Interviewer: How does an antibody grip a largely helical surface where an arginine sits among acidic, polar and aromatic side chains? That is the problem posed by this site on the phosphocarrier protein HPr from Neisseria meningitidis.

The target sequence is: MLKQSIEIINKLGLHARASNKFTQTASQFKSEVWVTKNDSRVNGKSIMGLMMLAAAKGTVIELETDGADEAEAMRALTDLINGYFGEGE

The starting antibody Fv is: VH: QVQLVQSGAEVKKPGASVKVSCKGSGYTFNRHSIHWVRQAPGQRLEWIGEILVRNRLEYYNQKFKGRVTLTVDISASTAYMELSSLRSEDTAVYYCARGVFSGGEDYYIDVWGQGTLVTVSS VL: DVVMTQSPLSLPVTPGEPASISCRSSQSLQNSFGNTYLNWYLQKPGQSPQLLIYGVSNRFSGVPDRFSGSGSGTDFTLKISRVEAEDVGVYYCMQEDYTSKTFGQGTKVEIK

Predicted structure:
Amino acid sequence: MLKQSIEIINKLGLHARASNKFTQTASQFKSEVWVTKNDSRVNGKSIMGLMMLAAAKGTVIELETDGADEAEAMRALTDLINGYFGEGE
Amino acid sequence: QVQLVQSGAEVKKPGASVKVSCKGSGYTFNRHSIHWVRQAPGQRLEWIGEILVRNRLEYYNQKFKGRVTLTVDISASTAYMELSSLRSEDTAVYYCARGVFSGGEDYYIDVWGQGTLVTVSS
Amino acid sequence: DVVMTQSPLSLPVTPGEPASISCRSSQSLQNSFGNTYLNWYLQKPGQSPQLLIYGVSNRFSGVPDRFSGSGSGTDFTLKISRVEAEDVGVYYCMQEDYTSKTFGQGTKVEIK
């Protein structure tokens, strides 16, 4: 299991499009993916779970990946976040 | 003009540490990553690690984990690589280089610093 | 770690003739998105490396169209359709997977 804190940096945060890209990316891996904001822990492969977090720009979330491909999953998700979910801002 | 400018050559004794700086200009420093790569005389390029500047996320070649530390000073647009417990086989040219990534489609290293020669000799 | 093996390691060429450099990985480089992060770099004598090709076949901005990349899975090729004197140097393939990055041994291209 890997854990990594990371700040949401895109202008709109984990809105519907960003949450969809997150779940699509997470679903490419066999590892479990969990996202925690404050005390709310949700399945990172669930778009509804992610949207309920309402993580805005500046929010620090904790990513968890657990499985045979956990390192690849963690890197892909952190790259997606640092790449602004492909939104340019 | 995107540019990475590194600190000057260093001569170190075995067991010492070295800290190489890499100053970026001509781009938004925290929108990219910084890679560190070395090349010993007559050898292939060897990846040391990468730091994703905005979140300060550090990724290391396992060979160097425990001896290398990557840091950034965002306000100074400068990245640093510190390598400790130096040995003679650490003699190499050390490069910093800018990483480009956008949501998993474009991922490459596009701009390299001029290199910093680190010589480790007794 | 993924091992990258280049051949040949030394490639003397005549200007105007084609050149071909092979790069083989110890395992498939295709990631879970279907992308392959196999890049090619040129290090000219006394210079820092420069990017030529990214993602197997995409020419980087400003790279002449005489350079082309191809391949899939574990086998990749860089071709120079007509070698020019300015093309001398050491060519490296590099795999850039999510957790580690490794270079080939390099192929020294020189004019004979």

Designer: Nothing here is measured in a lab: the structures are computed, and each effect is judged from the predicted interface. Numbering runs sequentially along each chain, with H: and L: marking the antibody's heavy and light chains. Residues without a prefix belong to the target.

At the start, H:Glu50 forms a salt bridge with Arg75, while H:Tyr59 and L:Tyr98 rest against that arginine. The heavy loops also reach Glu7, Thr78, Asn82 and Tyr84, and CDR-L1 lies near Gln28.

Interviewer: With that design as the reference, does binding rise with methionine in place of L:Ser32?

Designer: No, predicted binding stays about flat, and the reference is unchanged. This CDR-L1 serine only grazes Gln28 and Phe29, whereas methionine settles against both. Elsewhere, H:Gly103 gains a backbone hydrogen bond with Gly83, but L:Tyr98 loses its backbone bond to Arg75 and L:Phe33 leaves Gln28. The gains and losses may cancel.

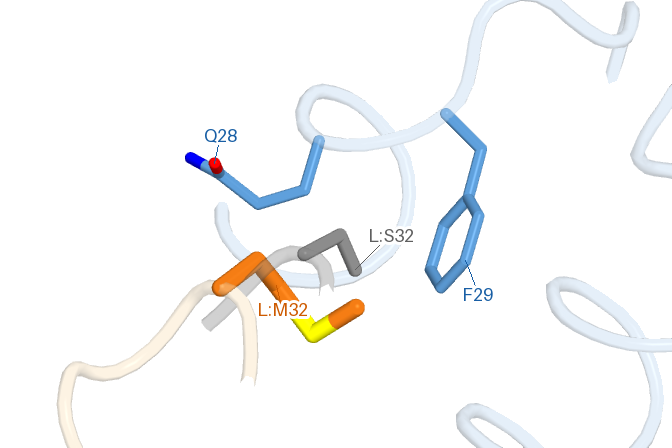
Methionine in place of L:Ser32 beside Gln28 and Phe29, with the old side chain gray, the new one orange and target residues blue. Only one of the repeated predictions is pictured each time, with dashes for its possible hydrogen bonds; the text counts only contacts that most of the models share.

Interviewer: Can you tell me how binding shifts, if at all, with tyrosine in place of H:Phe101?

Designer: It shifts downward in the prediction, so the swap is dropped. The CDR-H3 phenylalanine lies against Asn82 and Gly83, and with tyrosine the antibody has no reliable placement. The added hydroxyl may be hard to accommodate there.

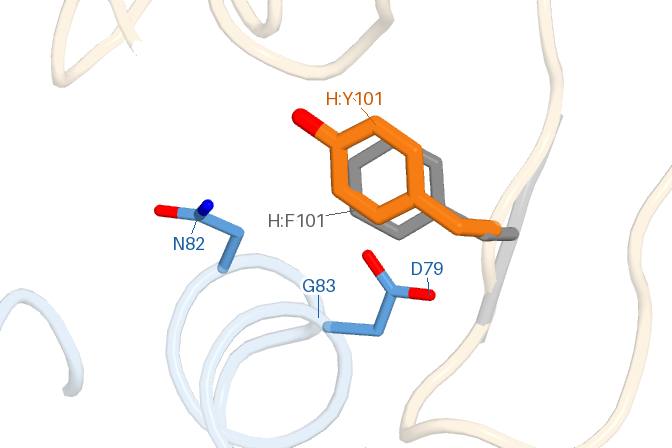
Tyrosine in place of H:Phe101, with target residues Asp79, Asn82 and Gly83.

Interviewer: Would you class tyrosine in place of H:Arg54 as affinity-enhancing, affinity-reducing or neutral?

Designer: Affinity-reducing, as modelled, and arginine stays. From CDR-H2 it makes a salt bridge with Glu7 and touches Ile9. The variant's pose is uncertain, but a neutral tyrosine cannot supply that charge pairing, which may explain the loss.

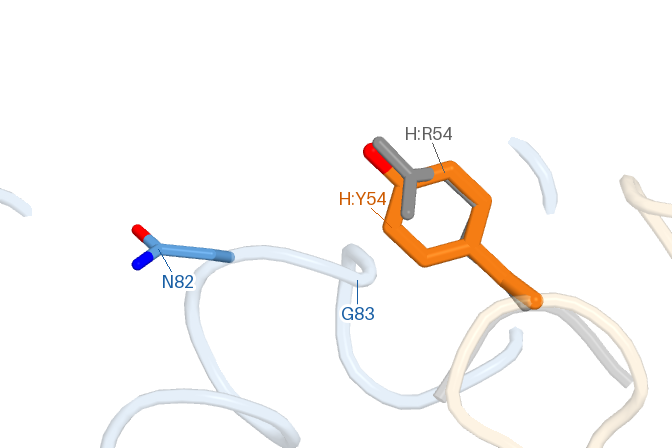
Tyrosine in place of H:Arg54, with Asn82 and Gly83, the old binder overlaid on the new pose.

Interviewer: How's binding affected by lysine in place of H:Tyr59?

Designer: Negatively, the prediction says, so the reference stands. This CDR-H2 tyrosine leans on Arg75 and hydrogen bonds to Thr78. No trustworthy pose emerges for lysine. My inference is that a flexible, positive side chain is a poor substitute for a ring beside an arginine.

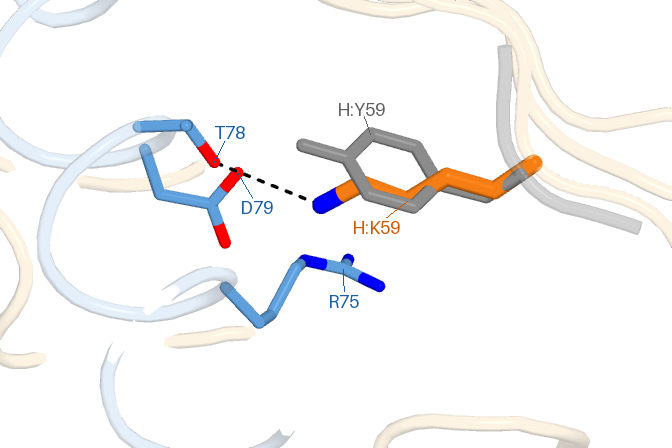
Lysine in place of H:Tyr59, with Arg75, Thr78 and Asp79.

Interviewer: Does binding rise with isoleucine in place of L:Val56?

Designer: No, predicted binding probably falls, and valine is kept. This CDR-L2 residue has no consistent contact with the target, and the variant cannot be placed with confidence. The contacts don't explain the result.

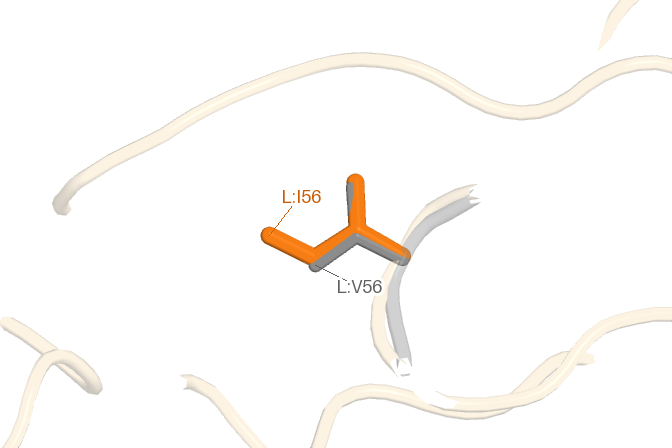
Isoleucine in place of L:Val56, the old binder overlaid on the new pose, with no target residue close enough to draw.

Interviewer: How does binding shift, if at all, with tyrosine in place of L:Phe33?

Designer: It shifts slightly upward in the prediction, and this becomes the reference. In CDR-L1, phenylalanine touches Thr25, Gln28 and Ala76, while tyrosine lies against Gln28 and Phe29. A more polar ring may suit that partly polar patch, though the difference is small.

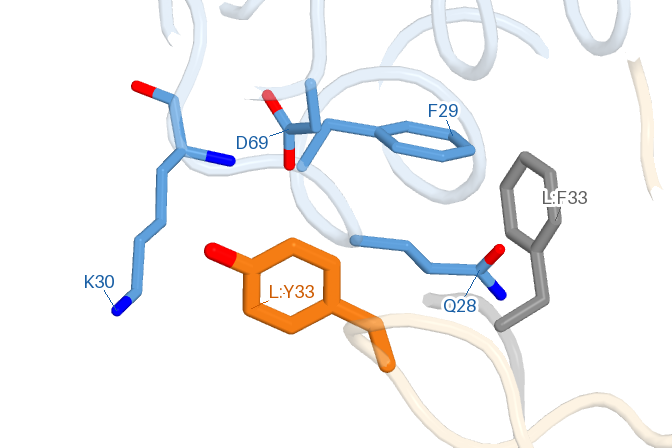
Tyrosine in place of L:Phe33, with Gln28, Phe29, Lys30 and Asp69, the old binder overlaid on the new pose.

Interviewer: How would you classify asparagine in place of L:Thr36?

Designer: Neutral for predicted affinity, so threonine remains. Neither side chain keeps in contact with the target from this CDR-L1 position. The antibody does adopt a different pose, which the local contacts don't account for.

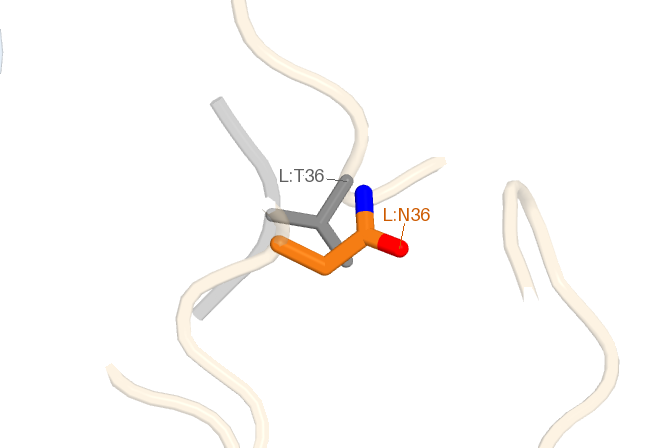
Asparagine in place of L:Thr36, the old binder overlaid on the new pose, with no target residue in range.

Interviewer: How's binding affected by proline in place of H:Ser102?

Designer: Negatively, by the computation, and serine stays. It has no lasting target contact to lose, yet the proline variant lacks a dependable pose. Proline restricts the backbone and removes an amide hydrogen, so it might disturb CDR-H3, but the contacts cannot show that.

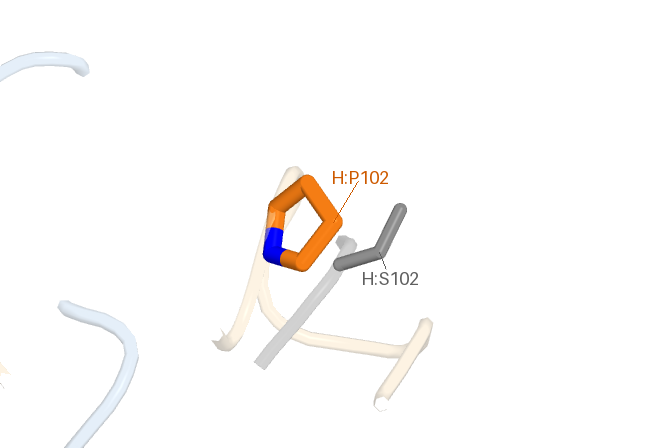
Proline in place of H:Ser102, with no target residue near enough to show.

Interviewer: Does binding rise with arginine in place of H:Asn55?

Designer: No, it is predicted to fall sharply, and the swap is discarded. This CDR-H2 asparagine touches Ile6 and hydrogen bonds to Asn82 and the backbone of Glu7. Arginine leaves the pose unresolved. A long, charged side chain plausibly cannot fit where the short amide does.

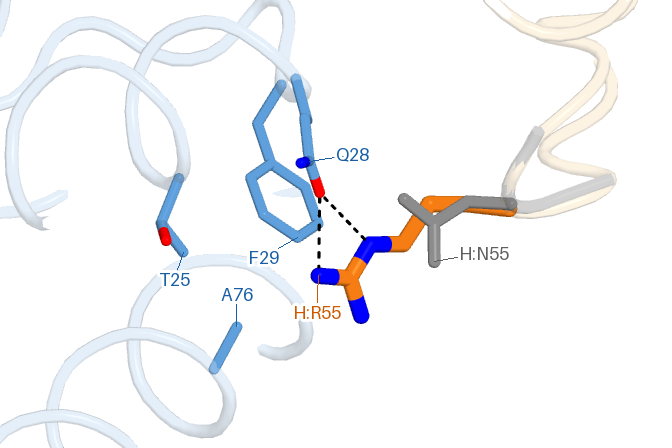
Arginine in place of H:Asn55, with Thr25, Gln28, Phe29 and Ala76, the old binder overlaid on the new pose.

Interviewer: Can you tell me how binding shifts, if at all, with threonine in place of H:Phe101?

Designer: Predicted binding shifts far upward, making this the new reference. Where phenylalanine lies on Asn82 and Gly83, threonine sits against Asp79. CDR-H2 adjusts too: H:Leu52 moves from Asn82 to Arg75, and H:Asn55 trades Ile6 for Thr78. H:Arg31 loses its hydrogen bond to the Gly88 backbone. I infer that a small, uncharged side chain lets the heavy chain seat better along the helix carrying Arg75 and Asp79.

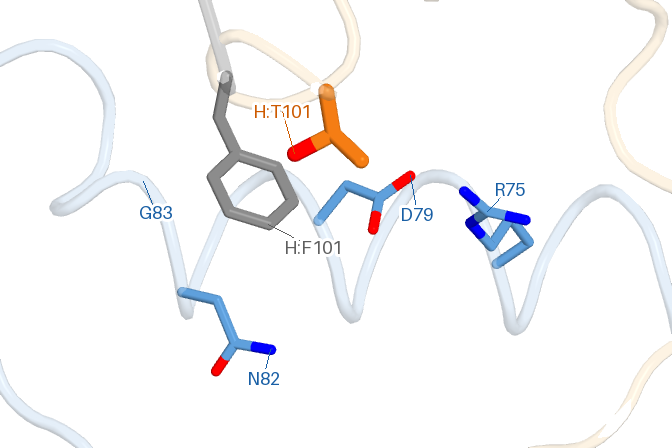
Threonine in place of H:Phe101, with Arg75, Asp79, Asn82 and Gly83.

Interviewer: On that reference, how would you classify phenylalanine in place of L:Tyr33?

Designer: Neutral, as predicted, so tyrosine carries on. It now touches only Gln28, while phenylalanine reaches Thr25, Gln28 and Phe29. The wider contact brings no evident benefit, and the hydroxyl's earlier slight advantage doesn't show in this background.

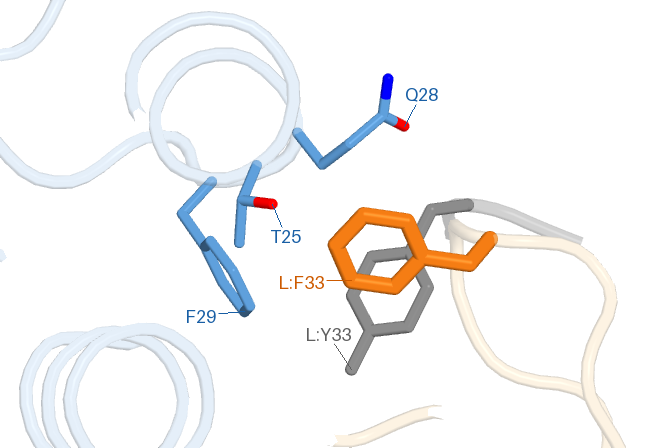
Phenylalanine in place of L:Tyr33, with Thr25, Gln28 and Phe29.

Interviewer: How's binding affected by threonine in place of L:Tyr33?

Designer: Positively, in the prediction, and the reference now carries both L:Thr33 and H:Thr101. Threonine keeps the contact with Gln28 and adds Phe29, and neighbouring L:Ser32 also comes to rest on Phe29. Since phenylalanine reaches Phe29 without a gain, the benefit may come from a compact side chain letting the loop fit more closely.

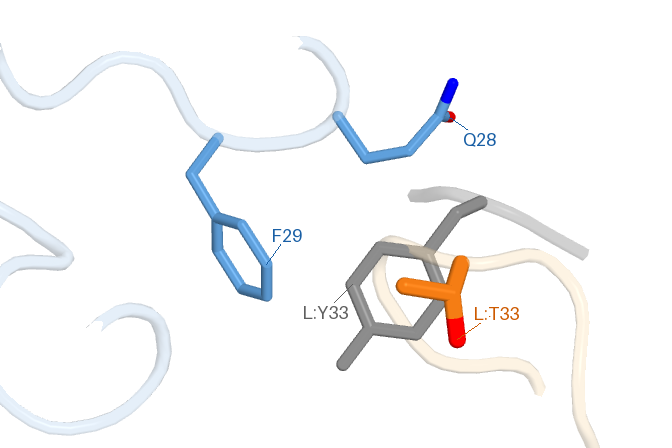
Threonine in place of L:Tyr33, with Gln28 and Phe29.

Interviewer: Does binding rise with phenylalanine in place of H:Arg31?

Designer: No, modelled binding falls steeply, and arginine is retained. From CDR-H1 it hydrogen bonds to Tyr84. Phenylalanine instead presses against Tyr84 and Gly88, and the pose shifts. H:Asn30 picks up a hydrogen bond to Tyr84, but H:Leu52 loses Arg75, H:Asn55 loses Thr78 and H:Leu57 loses Gln4. Accommodating the ring seems to cost CDR-H2 its seating.

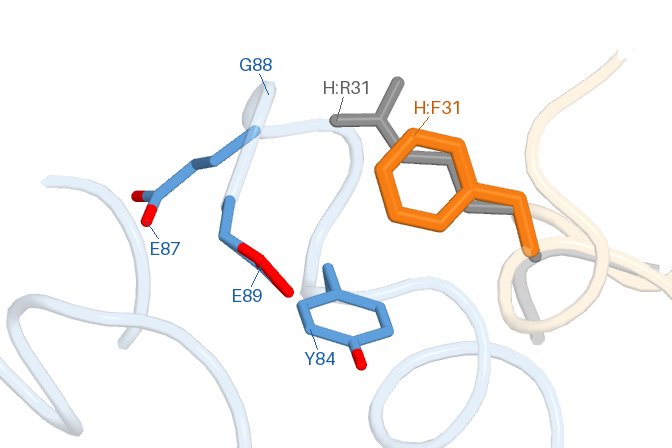
Phenylalanine in place of H:Arg31, with Tyr84, Glu87, Gly88 and Glu89, the old binder overlaid on the new pose.

Interviewer: Which way does binding shift, if either, with lysine in place of H:Leu52?

Designer: Far downward, according to the prediction, so leucine stays. It rests against Arg75 without bringing a charge. Lysine forms a salt bridge with Asp79 and touches Asn82, but puts its positive charge near Arg75. Asp79 also loses its contact with H:Thr101 and a hydrogen bond from H:Tyr107 in CDR-H3. Repulsion and displaced partners probably outweigh the gains, even with H:Arg54 pairing with Glu7 again.

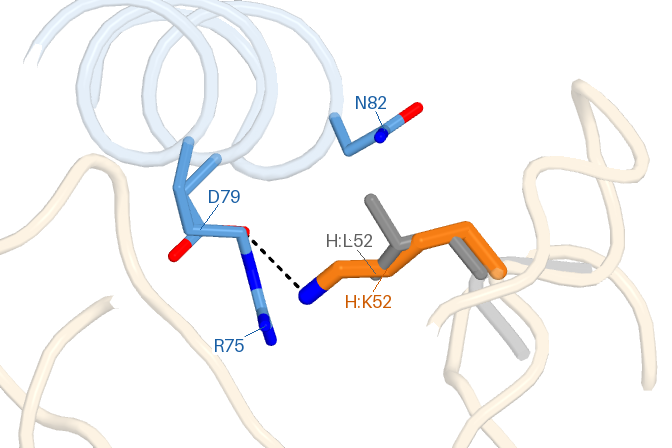
Lysine in place of H:Leu52, with Arg75, Asp79 and Asn82, the old binder overlaid on the new pose.

Interviewer: Is serine in place of H:Asn55 affinity-enhancing, affinity-reducing or neutral?

Designer: Affinity-reducing, as computed, and the reference holds. Here asparagine touches Thr78 and hydrogen bonds to Asn82. Serine lies against Asp79 in a different pose. It may be too small to maintain the asparagine's contacts.

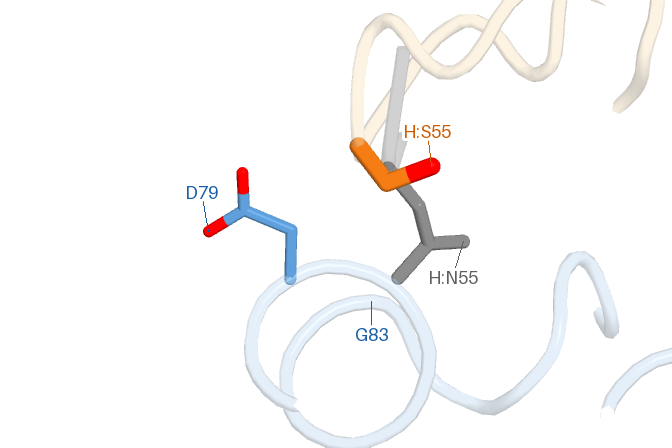
Serine in place of H:Asn55, with Asp79 and Gly83, the old binder overlaid on the new pose.

Interviewer: How's binding affected by threonine in place of H:Asn55?

Designer: It isn't, really, in the prediction, so asparagine is kept. The pose changes, with threonine meeting Gly83 instead of Thr78 and Asn82. The amide's contacts therefore appear replaceable. Threonine's extra methyl might support an alternative fit better than serine can, but the contacts don't settle why the two differ.

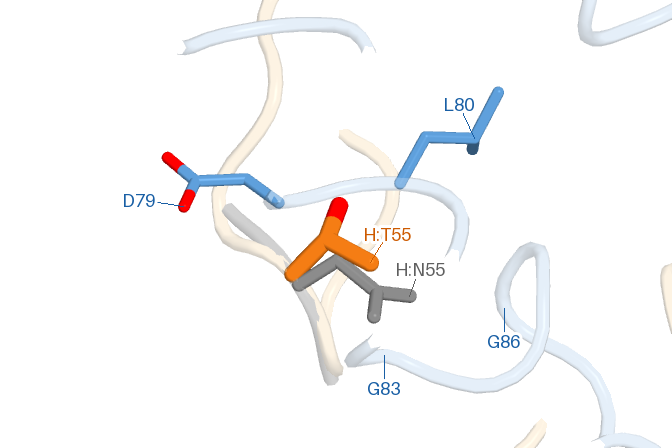
Threonine in place of H:Asn55, with Asp79, Leu80, Gly83 and Gly86, the old binder overlaid on the new pose.

Interviewer: Does binding rise with glutamine in place of H:Tyr59?

Designer: No, it is expected to fall a long way, and tyrosine remains. Its ring lies against Arg75, whereas glutamine yields no convincing pose. Glutamine is uncharged, so repulsion cannot explain both this trial and the lysine one at this position. The shared cause is more likely the loss of a broad aromatic face.

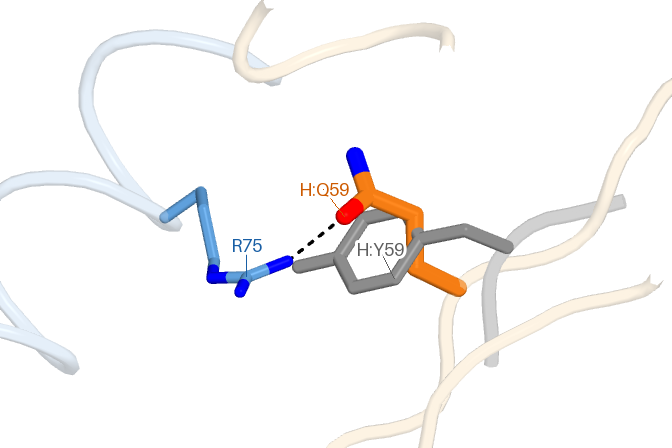
Glutamine in place of H:Tyr59, with Arg75.

Interviewer: How does binding shift, if at all, with lysine in place of H:Thr101?

Designer: It shifts strongly downward in the model, leaving the reference as it is. Lysine touches Asp79, as threonine does, and adds a salt bridge to it, but its charge comes close to Arg75. H:Tyr107 loses its hydrogen bond to Asp79, and H:Leu52 and H:Asn55 come off Arg75 and Thr78. The new ion pair apparently cannot pay for that disruption.

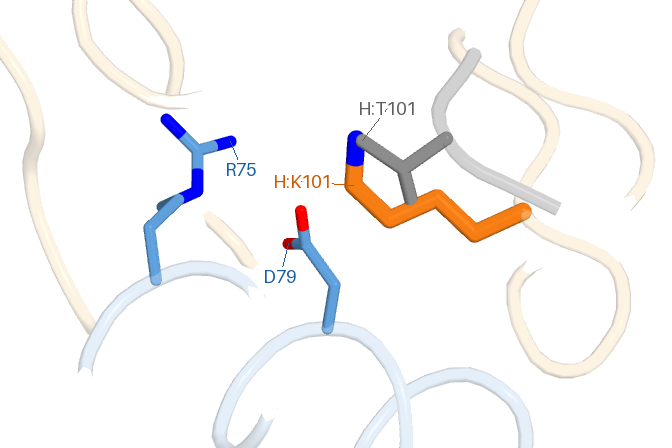
Lysine in place of H:Thr101, with Arg75 and Asp79.

Interviewer: How would you classify arginine in place of H:Thr101?

Designer: Strongly affinity-reducing, by prediction, so threonine stays. Its simple contact with Asp79 gives way to a salt bridge, again with a positive charge near Arg75. H:Arg31 gains hydrogen bonds to the backbones of Glu87 and Gly88, but H:Leu52, H:Asn55 and H:Leu57 lose Arg75, Thr78 and Gln4 respectively. It seems hard for a long cation to reach Asp79 from here without also meeting Arg75.

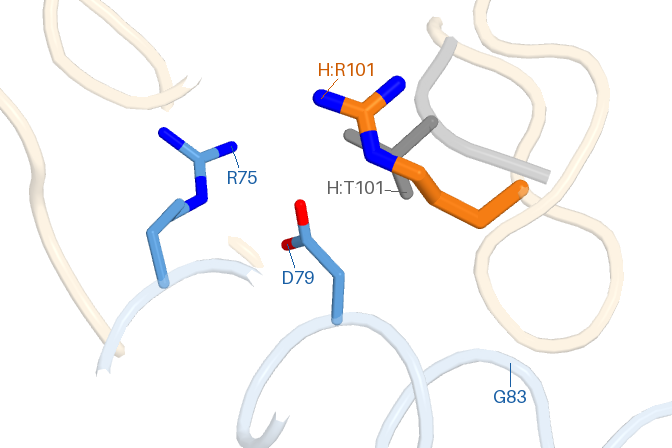
Arginine in place of H:Thr101, with Arg75, Asp79 and Gly83.

Interviewer: Which design comes out best overall?

Designer: The one with threonine in place of both H:Phe101 and L:Phe33. It is predicted to bind far better than the starting design, with moderate confidence in the modelled interface.

Its sequence is: VH: QVQLVQSGAEVKKPGASVKVSCKGSGYTFNRHSIHWVRQAPGQRLEWIGEILVRNRLEYYNQKFKGRVTLTVDISASTAYMELSSLRSEDTAVYYCARGVTSGGEDYYIDVWGQGTLVTVSS VL: DVVMTQSPLSLPVTPGEPASISCRSSQSLQNSTGNTYLNWYLQKPGQSPQLLIYGVSNRFSGVPDRFSGSGSGTDFTLKISRVEAEDVGVYYCMQEDYTSKTFGQGTKVEIK

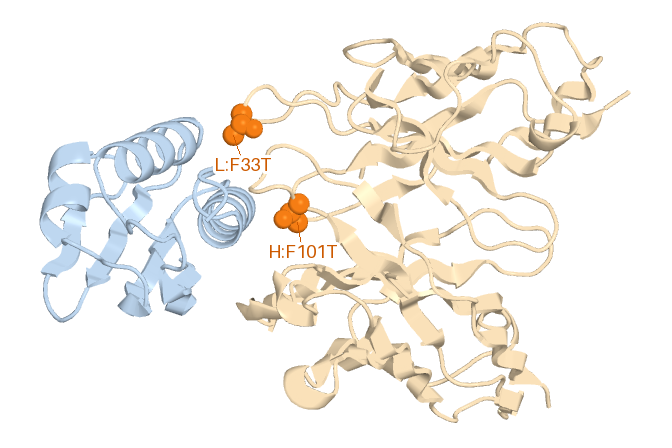
The whole final complex, with the target pale blue, the binder pale orange and the side chains that differ from the start as orange spheres.

Interviewer: So what does this target want from a binder?

Designer: The predictions favor a close fit around Arg75 and Asp79. Arg75 takes an acidic partner at H:Glu50, uncharged packing from H:Leu52 and aromatic rings at H:Tyr59 and L:Tyr98. Asp79 is best served by the small, neutral H:Thr101 and a hydrogen bond from H:Tyr107. The roles of H:Glu50, H:Tyr107 and L:Tyr98 rest on modelled contacts alone, since no trial swaps them.

Around that core, they favor H:Arg31 hydrogen bonding to Tyr84, a compact L:Thr33 against Gln28 and Phe29, and H:Asn55 beside Thr78 and Asn82, where threonine does about as well in another pose but serine and arginine do worse.

They disfavor positive side chains in place of H:Leu52 or H:Thr101, even when a salt bridge to Asp79 forms. They also argue against rings at H:Thr101 or H:Arg31, removing the ring of H:Tyr59, tyrosine at H:Arg54 and proline at H:Ser102. On this surface, a new contact has to be weighed against the charges beside it and the contacts it displaces.